The binder covered a patch of a KOW domain-containing protein from oysters (Ostreidae), made up of a loop bearing histidine, tyrosine and glutamine side chains and the strands and loops beside it. The binder was an antibody Fv.

Target sequence: RKMMSSPLSKELRQKYNVRSMPIRKDDEVQVVRGHYKGQQVGKIVQVYRKKFVVYIERIQREKANGASVHVGIHPSKVVIVKLKIDKDRKRILDRKARSRQITDKGKHTEESVAMES

Starting design: VH: QVQLVQSGAEVKKPGASVKVSCKASGYTFTKFAINWMRQAPGQGLEWMGWILPLIRDTKYADKFQGRVTFTLDTSISTAYMELSRLRSDDTAVYYCARASREQLGSLAYWGQGTLVTVSS VL: DVVMTQSPLSLPVTLGQPASISCRSSQSLLASDGNQFLHWYLQKPGQSPQLLIYKASKRFSGVPDRFSGSGSGTDFTLKISRVEAEDVGVYYCMQSLGGTRTFGQGTKLEIK

A model of the two together, with the target as the first chain:
């Protein structure tokens, strides 16, 4: 079973109380493993599900005819540093945050009754 | 225009620590890794490591592991390199530089360098 | 670790003549995607290093076309077609494959 998810940055994990998200076009990521590690933040331009890779802006190679094409990067090699937010994304974030919320702070959660099972 | 401006020269005694600053301007500070290098008098360039500002991950060259610490203050777009337990052979010019993905992690923009002299 | 070896370490050249600097890496810098993680820098006297060539053969912005880079895998060459007085300094190759960086020892170019 395989979801094309990438971990969130520490700042985003703290902000949303979510550890990872399915990666999407227009998310911004940092490559943290592999050949392209330690360079700069880049925007996802395409998620290629068949090959289980993402294409990141300005990570390219040249074909024999001189044309530029994107290099595929596995989602496990990147960290999401900025999420493209829309209604669907918010819903996913809220659901995942709920399943992680706990405890002490529950002092006034909107789901004061929510029991896991 | 991208610019990296480093703190001024320092003179230190063996056993002390030094903290060099690198203030960035002309670009979004948190989007690019900052690399640190040094160059002893008459010697070649030596890579010390990098820090990724946004996720605050660091990589230290093995030679410096345990003695060097990279930190940053994003509110003023400044990176810091601290080297502890200084020895006379740590006398060098220390540089910060910005990496770029488009050039495969090459270092296109460099600070002016900071001379650190360690002498008794 | 990737070891970078430059030759020659000292290169006296007559003004207006060509110069050639070699850089060899202990392992291939050619990624499976075709990119080459080899770059060249010049450090003029009293200055910070400046990027000349990236991706083995691409000139950085503002670099004169008398500078060219070539090579693949483990063997790379920087050529200056006609050396000018402003080219004096120390030339470094650098690898950026993965999470580390390694410089060559440097090649000091001087006018005879």
């Amino acid at each position: 079973r395989k979801m094309m998810s990438s971990p969130l940055s520490k700042e985003l994990r703290q902000k949303y109380n979510v550890r990872s998200m399915p990666i999407r076009k227009d998310d911004e990521v940092q490559v943290v493993r592999g050949h392209y590690k330690g360079q700069q933040v880049g925007k996802i331009v395409q998620v290629y599900r068949k090959k289980f890779v993402v294409y990141i802006e300005r990570i390219q190679r040249e074909k024999a005819n001189g044309a530029s094409v994107h290099v595929g990067i596995h989602p496990s090699k990147v960290v999401i540093v900025k999420l493209k937010i829309d209604k669907d994304r918010k819903r996913i974030l809220d659901r995942k945050a709920r399943s992680r919320q706990i405890t002490d702070k529950g002092k006034h959660t909107e789901e004061s009754v929510a029991m896991e099972s | 225009q991208v610019q990296l401006v480093q703190s001024g020269a320092e003179v230190k005694k063996p056993g002390a620590s030094v903290k060099v600053s690198c203030k960035a301007s002309g670009y979004t500070f948190t989007k690019f890794a900052i690399n640190w290098m040094r160059q002893a008098p008459g010697q070649g360039l030596e890579w010390m490591g990098w820090i990724l500002p946004l996720i605050r991950d660091t990589k230290y060259a093995d030679k410096f592991q345990g003695r060097v610490t990279f930190t940053l203050d994003t509110s003023i777009s400044t990176a810091y390199m601290e080297l502890s337990r200084l020895r006379s052979d740590d006398t060098a010019v220390y540089y910060c530089a910005r990496a770029s993905r488009e050039q495969l992690g090459s270092l296109a923009y460099w600070g002016q360098g900071t001379l650190v002299t360690v002498s008794s | 670790d990737v070891v970078m070896t430059q030759s020659p370490l000292s290169l006296p050249v007559t003004l207006g003549q060509p110069a050639s600097i070699s850089c060899r890496s202990s392992q291939s810098l050619l990624a499976s995607d075709g990119n080459q993680f080899l770059h060249w820098y010049l450090q003029k006297p009293g200055q910070s290093p400046q990027l000349l060539i990236y991706k083995a053969s691409k000139r950085f912005s503002g670099v004169p076309d008398r500078f060219s880079g070539s090579g693949s895998g483990t063997d790379f060459t920087l050529k200056i077609s006609r050396v000018e007085a402003e080219d004096v300094g120390v030339y470094y190759c650098m690898q950026s494959l993965g999470g580390t960086r390694t410089f060559g020892q440097g090649t000091k170019l001087e006018i005879k």

Nothing here was measured: both the structures and the effects on binding were computed. The prefixes H: and L: mark the binder's heavy and light chains, and unprefixed residues are the target's. Numbering is sequential along each chain. Each variant was built on the best design so far, called the baseline.

The first variant combined H:K31Y and H:L52N. In CDR-H1, H:Lys31 formed a salt bridge with Glu28 and lay against Val41, their backbones hydrogen-bonded; in CDR-H2, H:Leu52 rested on Gln30 and Gly38. The variant was predicted to be a far weaker binder than the baseline. It could not be placed reliably, perhaps for want of the charge pair, the leucine's packing or both.

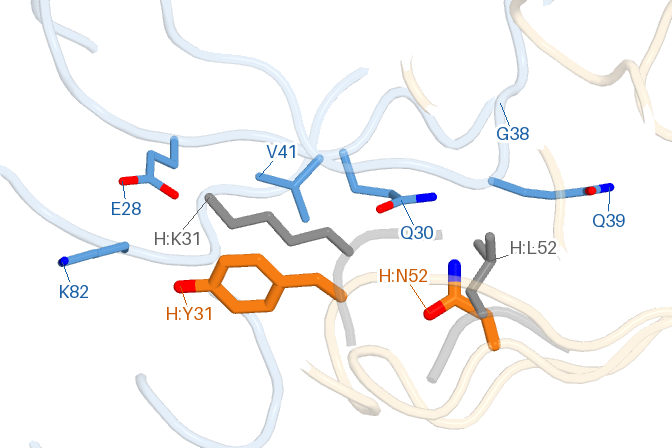
H:K31Y and H:L52N near Glu28, Gln30, Gly38 and Val41, with old side chains gray, new ones orange and target residues blue. Each close-up shows one of several predicted models, with close polar atoms joined by dashes; the text follows the consensus of the predictions, so the two can differ.

Consider L:D33Y with L:G99Y. L:Asp33 in CDR-L1 hydrogen-bonded to Tyr36 and leaned on it and Val71, while L:Gly99 in CDR-L3 grazed Lys37. The pair greatly worsened predicted binding. No dependable pose emerged, and two added rings may have been too bulky for this loop.

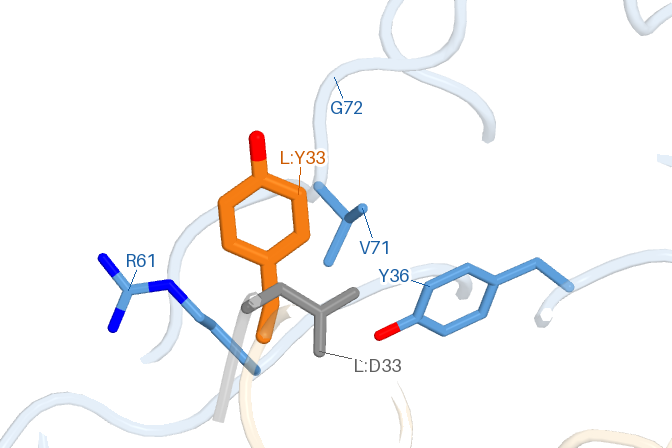
L:D33Y beside Tyr36, Arg61 and Val71.

L:N35G came with L:S96R. L:Asn35 in CDR-L1 hydrogen-bonded to Tyr36 and the Gln60 backbone and lay against Arg61; L:Ser96 in CDR-L3 only brushed His35. The model returned severely impaired binding, with the placement unresolved. Glycine cannot supply the amide's hydrogen bonds, though the large arginine could also have been responsible.

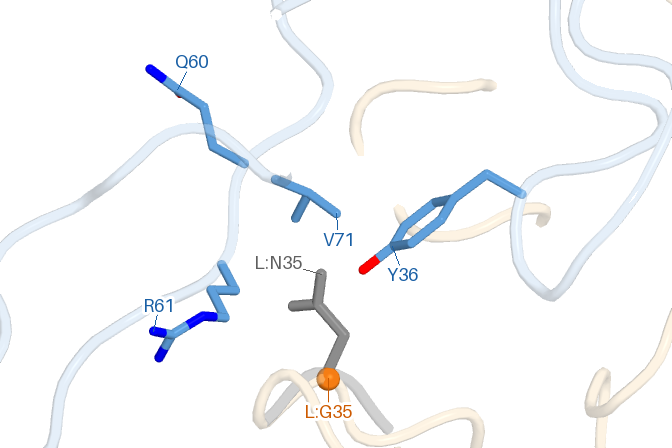
L:N35G among Tyr36, Gln60 and Arg61.

H:G105K in CDR-H3 and L:G99L replaced glycines that lightly touched Gln39 and Lys37, respectively. This binder underperformed the baseline in predicted binding. H:Lys105 hydrogen-bonded to the His35 backbone and, through its own backbone, to Gln39. Lys37 gained packing from L:Leu99 and a salt bridge with H:Asp57. These added contacts did not explain the decline.

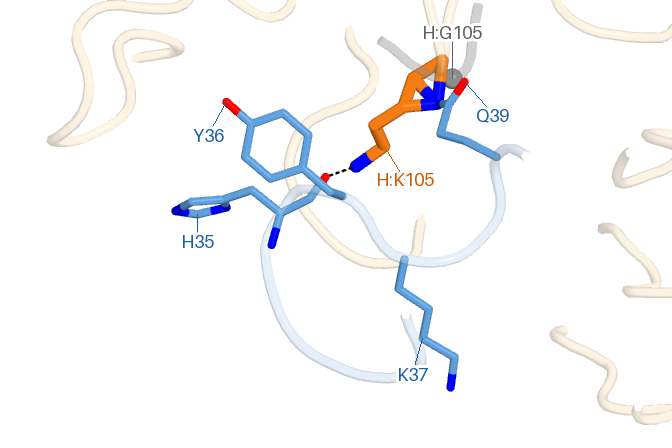
H:G105K near His35 and Gln39.

H:L52Y alone changed the leucine resting on Gln30 and Gly38. Benchmarked against the baseline, it ranked lower for predicted binding. The tyrosine kept both contacts, reached Gln39 and hydrogen-bonded to the Gly38 and Gln39 backbones. A compact nonpolar side chain may suit this spot better, since burying a polar group can cost more than its bonds repay.

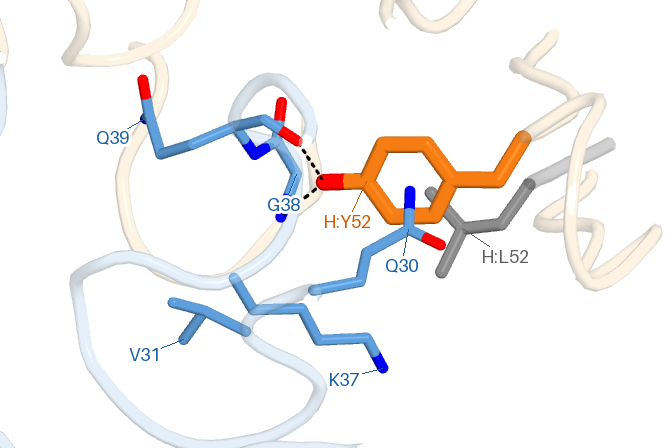
H:L52Y beside Gln30, Gly38 and Gln39.

H:I55G was paired with L:N35D. H:Ile55 in CDR-H2 skimmed Ser9, Gln30, Val32, Val79 and Val81, and L:Asn35 engaged Tyr36, Gln60 and Arg61. The variant was a much weaker binder in the model and had no trustworthy pose. Aspartate cannot donate a side-chain hydrogen bond as asparagine does, a plausible cause that could not be separated from the loss of the isoleucine.

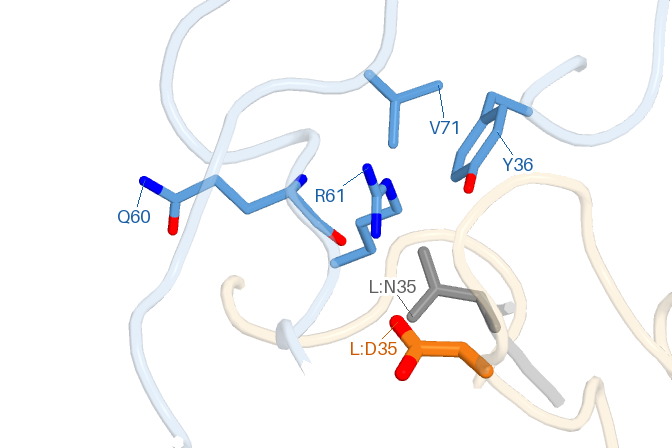
L:N35D laid onto the baseline pose, near Tyr36, Gln60 and Arg61.

Take H:R101V with L:F37S. H:Arg101 in CDR-H3 hydrogen-bonded through its backbone to Gln40 and sat near the similarly charged Arg58; L:Phe37 in CDR-L1 pressed against His35 and Tyr36. Together the mutations sharply worsened modelled binding and left the pose uncertain. Losing the aromatic ring probably outweighed any relief of charge repulsion.

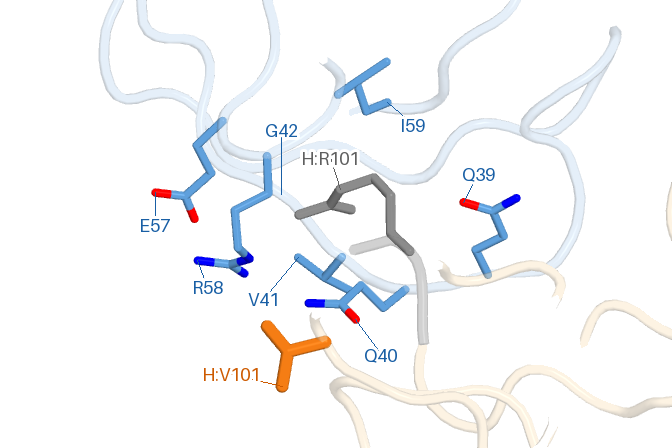
H:R101V laid onto the baseline pose, near Gln40 and Arg58.

L:F37L changed only that ring against His35 and Tyr36. The prediction was heavily impaired binding, with no reliable placement. Because leucine is also hydrophobic, the site appeared to need the size or flat face of phenylalanine.

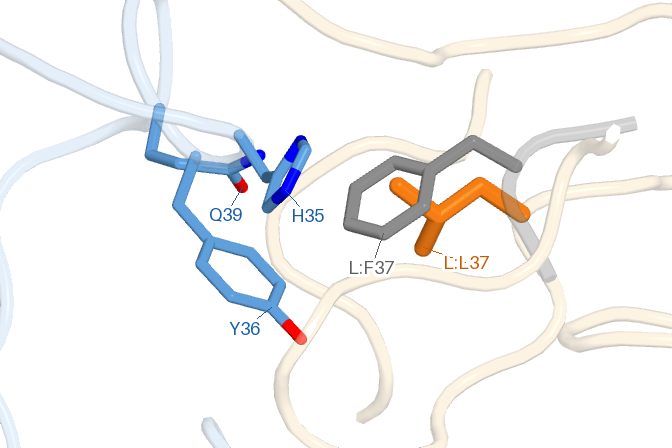
L:F37L beside His35, Tyr36 and Gln39.

H:S100G and H:S106A altered two CDR-H3 serines. H:Ser100 grazed Gln40, and H:Ser106 had no lasting contact with the target. The binder carrying both outperformed the baseline in predicted binding and replaced it. Neither new residue held a steady contact, and the backbone hydrogen bond from H:Ala33 to Gln39 disappeared. The contacts did not account for the gain; a change in the loop's preferred shape was one possibility.

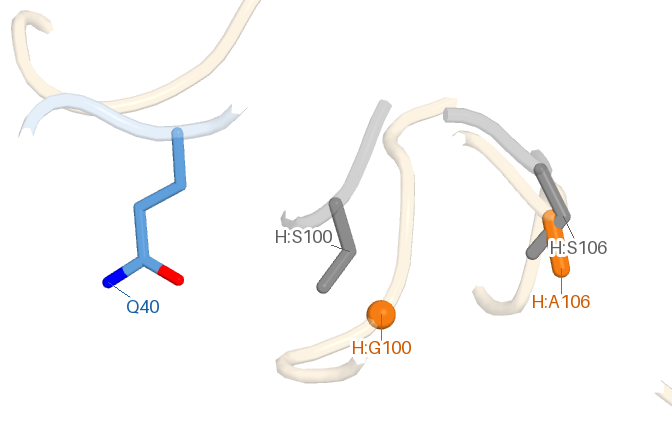
H:S100G and H:S106A with Gln40.

On this baseline, L:F37E put a carboxylate in place of the ring that met His35 and Tyr36. It ranked far lower for computed binding and gave no credible pose, again suggesting a need for aromatic packing.

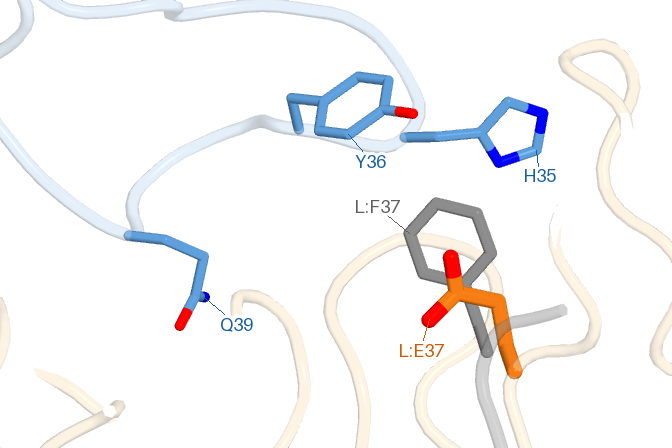
L:F37E beside His35, Tyr36 and Gln39.

H:L52N and H:I55H replaced the leucine on Gln30 and Gly38 and the isoleucine that skimmed Gln30 and the nearby valines. The variant was predicted to be a far weaker binder. H:Asn52 hydrogen-bonded to the Gln39 backbone, and H:His55 bonded to Gln30 and touched Val81, but the pose shifted. H:Phe32 reached Arg58, while H:Lys31 lost Val41 and H:Trp50 lost Lys37. The new polar bonds seemingly came at the expense of the wider fit.

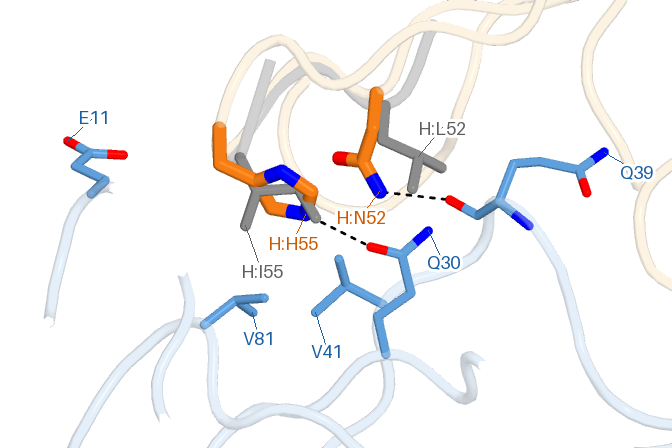
H:I55H and H:L52N near Gln30, Gln39 and Val81, with the old binder laid onto the new pose.

Consider H:A99M, at a CDR-H3 alanine that made no consistent target contact. It improved predicted binding and was carried forward. The methionine settled against Gln39, H:Leu104 gained contacts with Gln39 and Ile59, and L:Lys55 formed a salt bridge with Glu62, although L:Gly98 lost its backbone hydrogen bond to His35. Closer packing around Gln39 may have helped in this version of the loop.

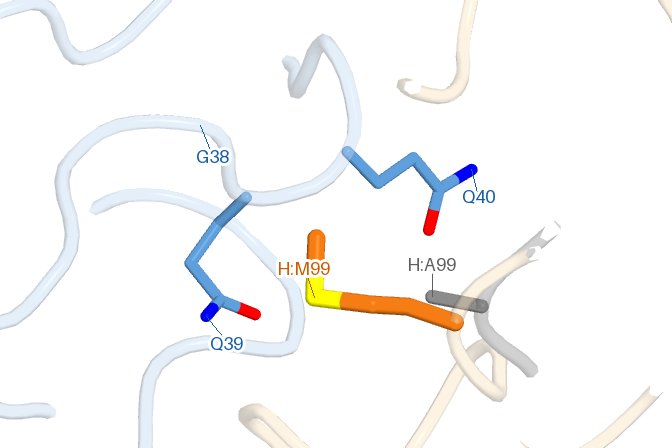
H:A99M beside Gly38, Gln39 and Gln40.

H:L54A shortened a CDR-H2 leucine lying on Val81, and L:G98D replaced a CDR-L3 glycine that now only brushed Gly34 and His35. The model returned improved binding, and both entered the baseline. H:Ala54 still met Val81, and L:Asp98 hydrogen-bonded to His35. Elsewhere, H:Glu102 gained a salt bridge with Arg58, and L:Asp33 lost a backbone hydrogen bond to Arg61. The new polar contacts were a plausible cause, but neither mutation was tested alone.

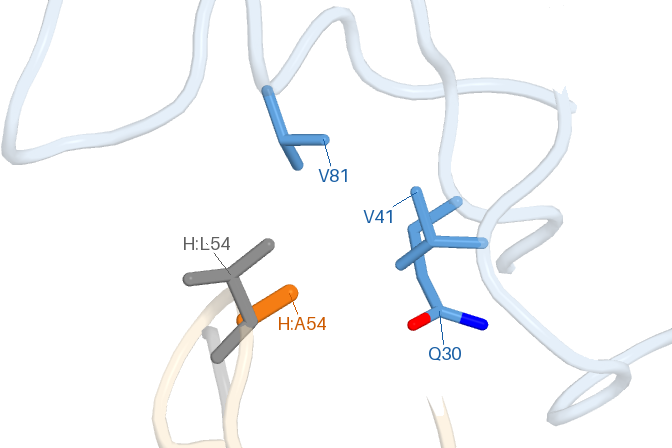
H:L54A near Gln30, Val41 and Val81.

H:R101Y replaced the arginine that lay against Arg58 and bonded through its backbone to Gln40. This binder roughly matched the baseline in predicted binding and was not kept. The tyrosine rested on Arg58 without the Gln40 bond, and H:Leu104 touched Tyr36. Either the neighboring positive charges cost little, or gains and losses cancelled.

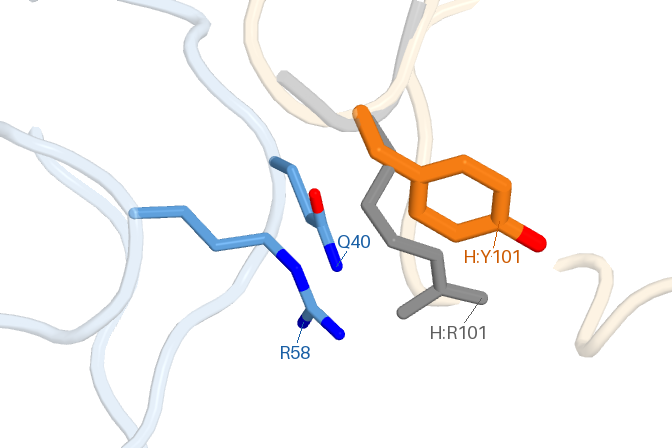
H:R101Y with Gln40 and Arg58.

H:M99S and H:R101G removed the methionine on Gln39 and the arginine by Gln40 and Arg58. The variant ranked about equally for predicted binding, so the baseline stood. H:Ser99 had no stable contact, and H:Gly101 merely grazed Gln39 and Gln40. H:Leu104 traded Gln39 and Ile59 for Tyr36, L:Asp98 packed against His35, and the Arg58 salt bridge was lost. The methionine thus looked dispensable here, possibly because the glycine compensated.

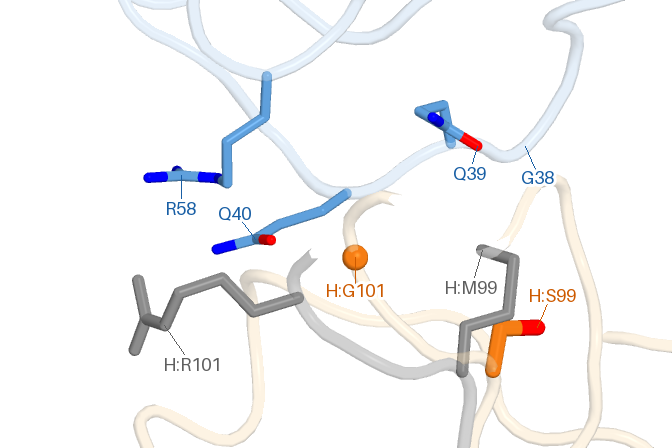
H:R101G and H:M99S near Gln39, Gln40 and Arg58.

L:K58Y changed a CDR-L2 lysine that lay against Glu62, though without the salt bridge of the starting design. The variant was modelled as a similarly effective binder and was not adopted. The tyrosine kept the contact and added a hydrogen bond to Glu62, while H:Leu104 met Tyr36. A positive charge seemed unnecessary at this position.

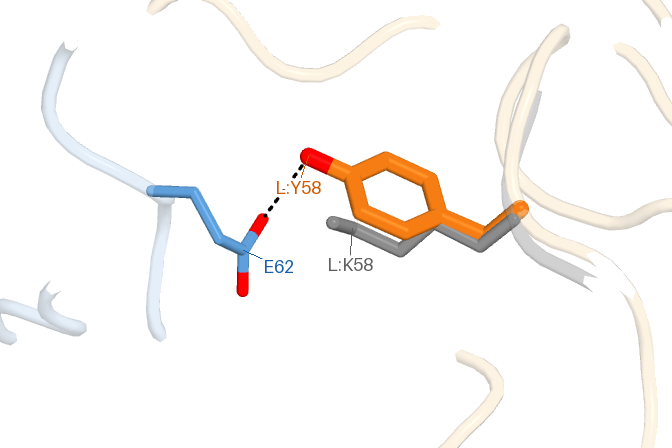
L:K58Y beside Glu62.

Take H:L104Q, at the CDR-H3 leucine nestled against Gln39 and Ile59. It left predicted binding about the same, and the baseline stayed. The glutamine kept the Gln39 contact and hydrogen-bonded to the Arg58 and Gln60 backbones, while L:Lys58 lost touch with Glu62. The new bonds may have balanced the lost packing.

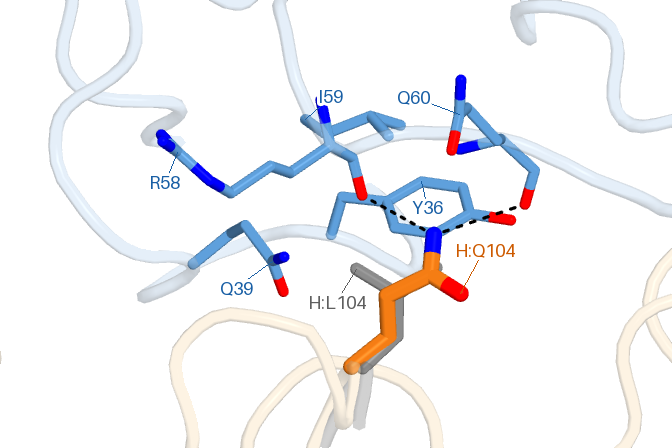
H:L104Q among Gln39, Arg58, Ile59 and Gln60.

The best design overall carried H:L54A, H:A99M, H:S100G, H:S106A and L:G98D. It ranked far above the start for predicted binding, with a confidently modelled interface.

Final design: VH: QVQLVQSGAEVKKPGASVKVSCKASGYTFTKFAINWMRQAPGQGLEWMGWILPAIRDTKYADKFQGRVTFTLDTSISTAYMELSRLRSDDTAVYYCARMGREQLGALAYWGQGTLVTVSS VL: DVVMTQSPLSLPVTLGQPASISCRSSQSLLASDGNQFLHWYLQKPGQSPQLLIYKASKRFSGVPDRFSGSGSGTDFTLKISRVEAEDVGVYYCMQSLDGTRTFGQGTKLEIK

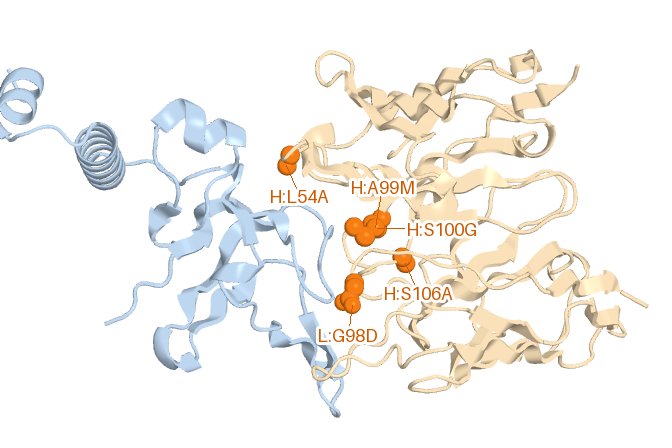
The final complex, with the target pale blue, the binder pale orange and side chains that differ from the start as orange spheres.

Most clearly, the predictions favored an aromatic ring at L:Phe37 against His35 and Tyr36; leucine or glutamate there was very costly. Paired mutations also pointed, less directly, to keeping the hydrogen-bonding side chains of L:Asp33 and L:Asn35 around Tyr36 and the positive charge of H:Lys31 by Glu28. Over Gln30 and Gly38, the compact, nonpolar H:Leu52 was preferred.

The favored CDR-H3 had the small pair H:Gly100 and H:Ala106, with H:Met99 on Gln39 helpful though not essential. The short H:Ala54 and acidic L:Asp98 were likewise favored as a pair, while H:Arg101, H:Leu104 and L:Lys58 tolerated quite different side chains. The predictions argued against the combinations that put bulk at H:Gly105 and L:Gly99, and against trading the nonpolar side chains of H:Leu52 and H:Ile55 for extra hydrogen bonds.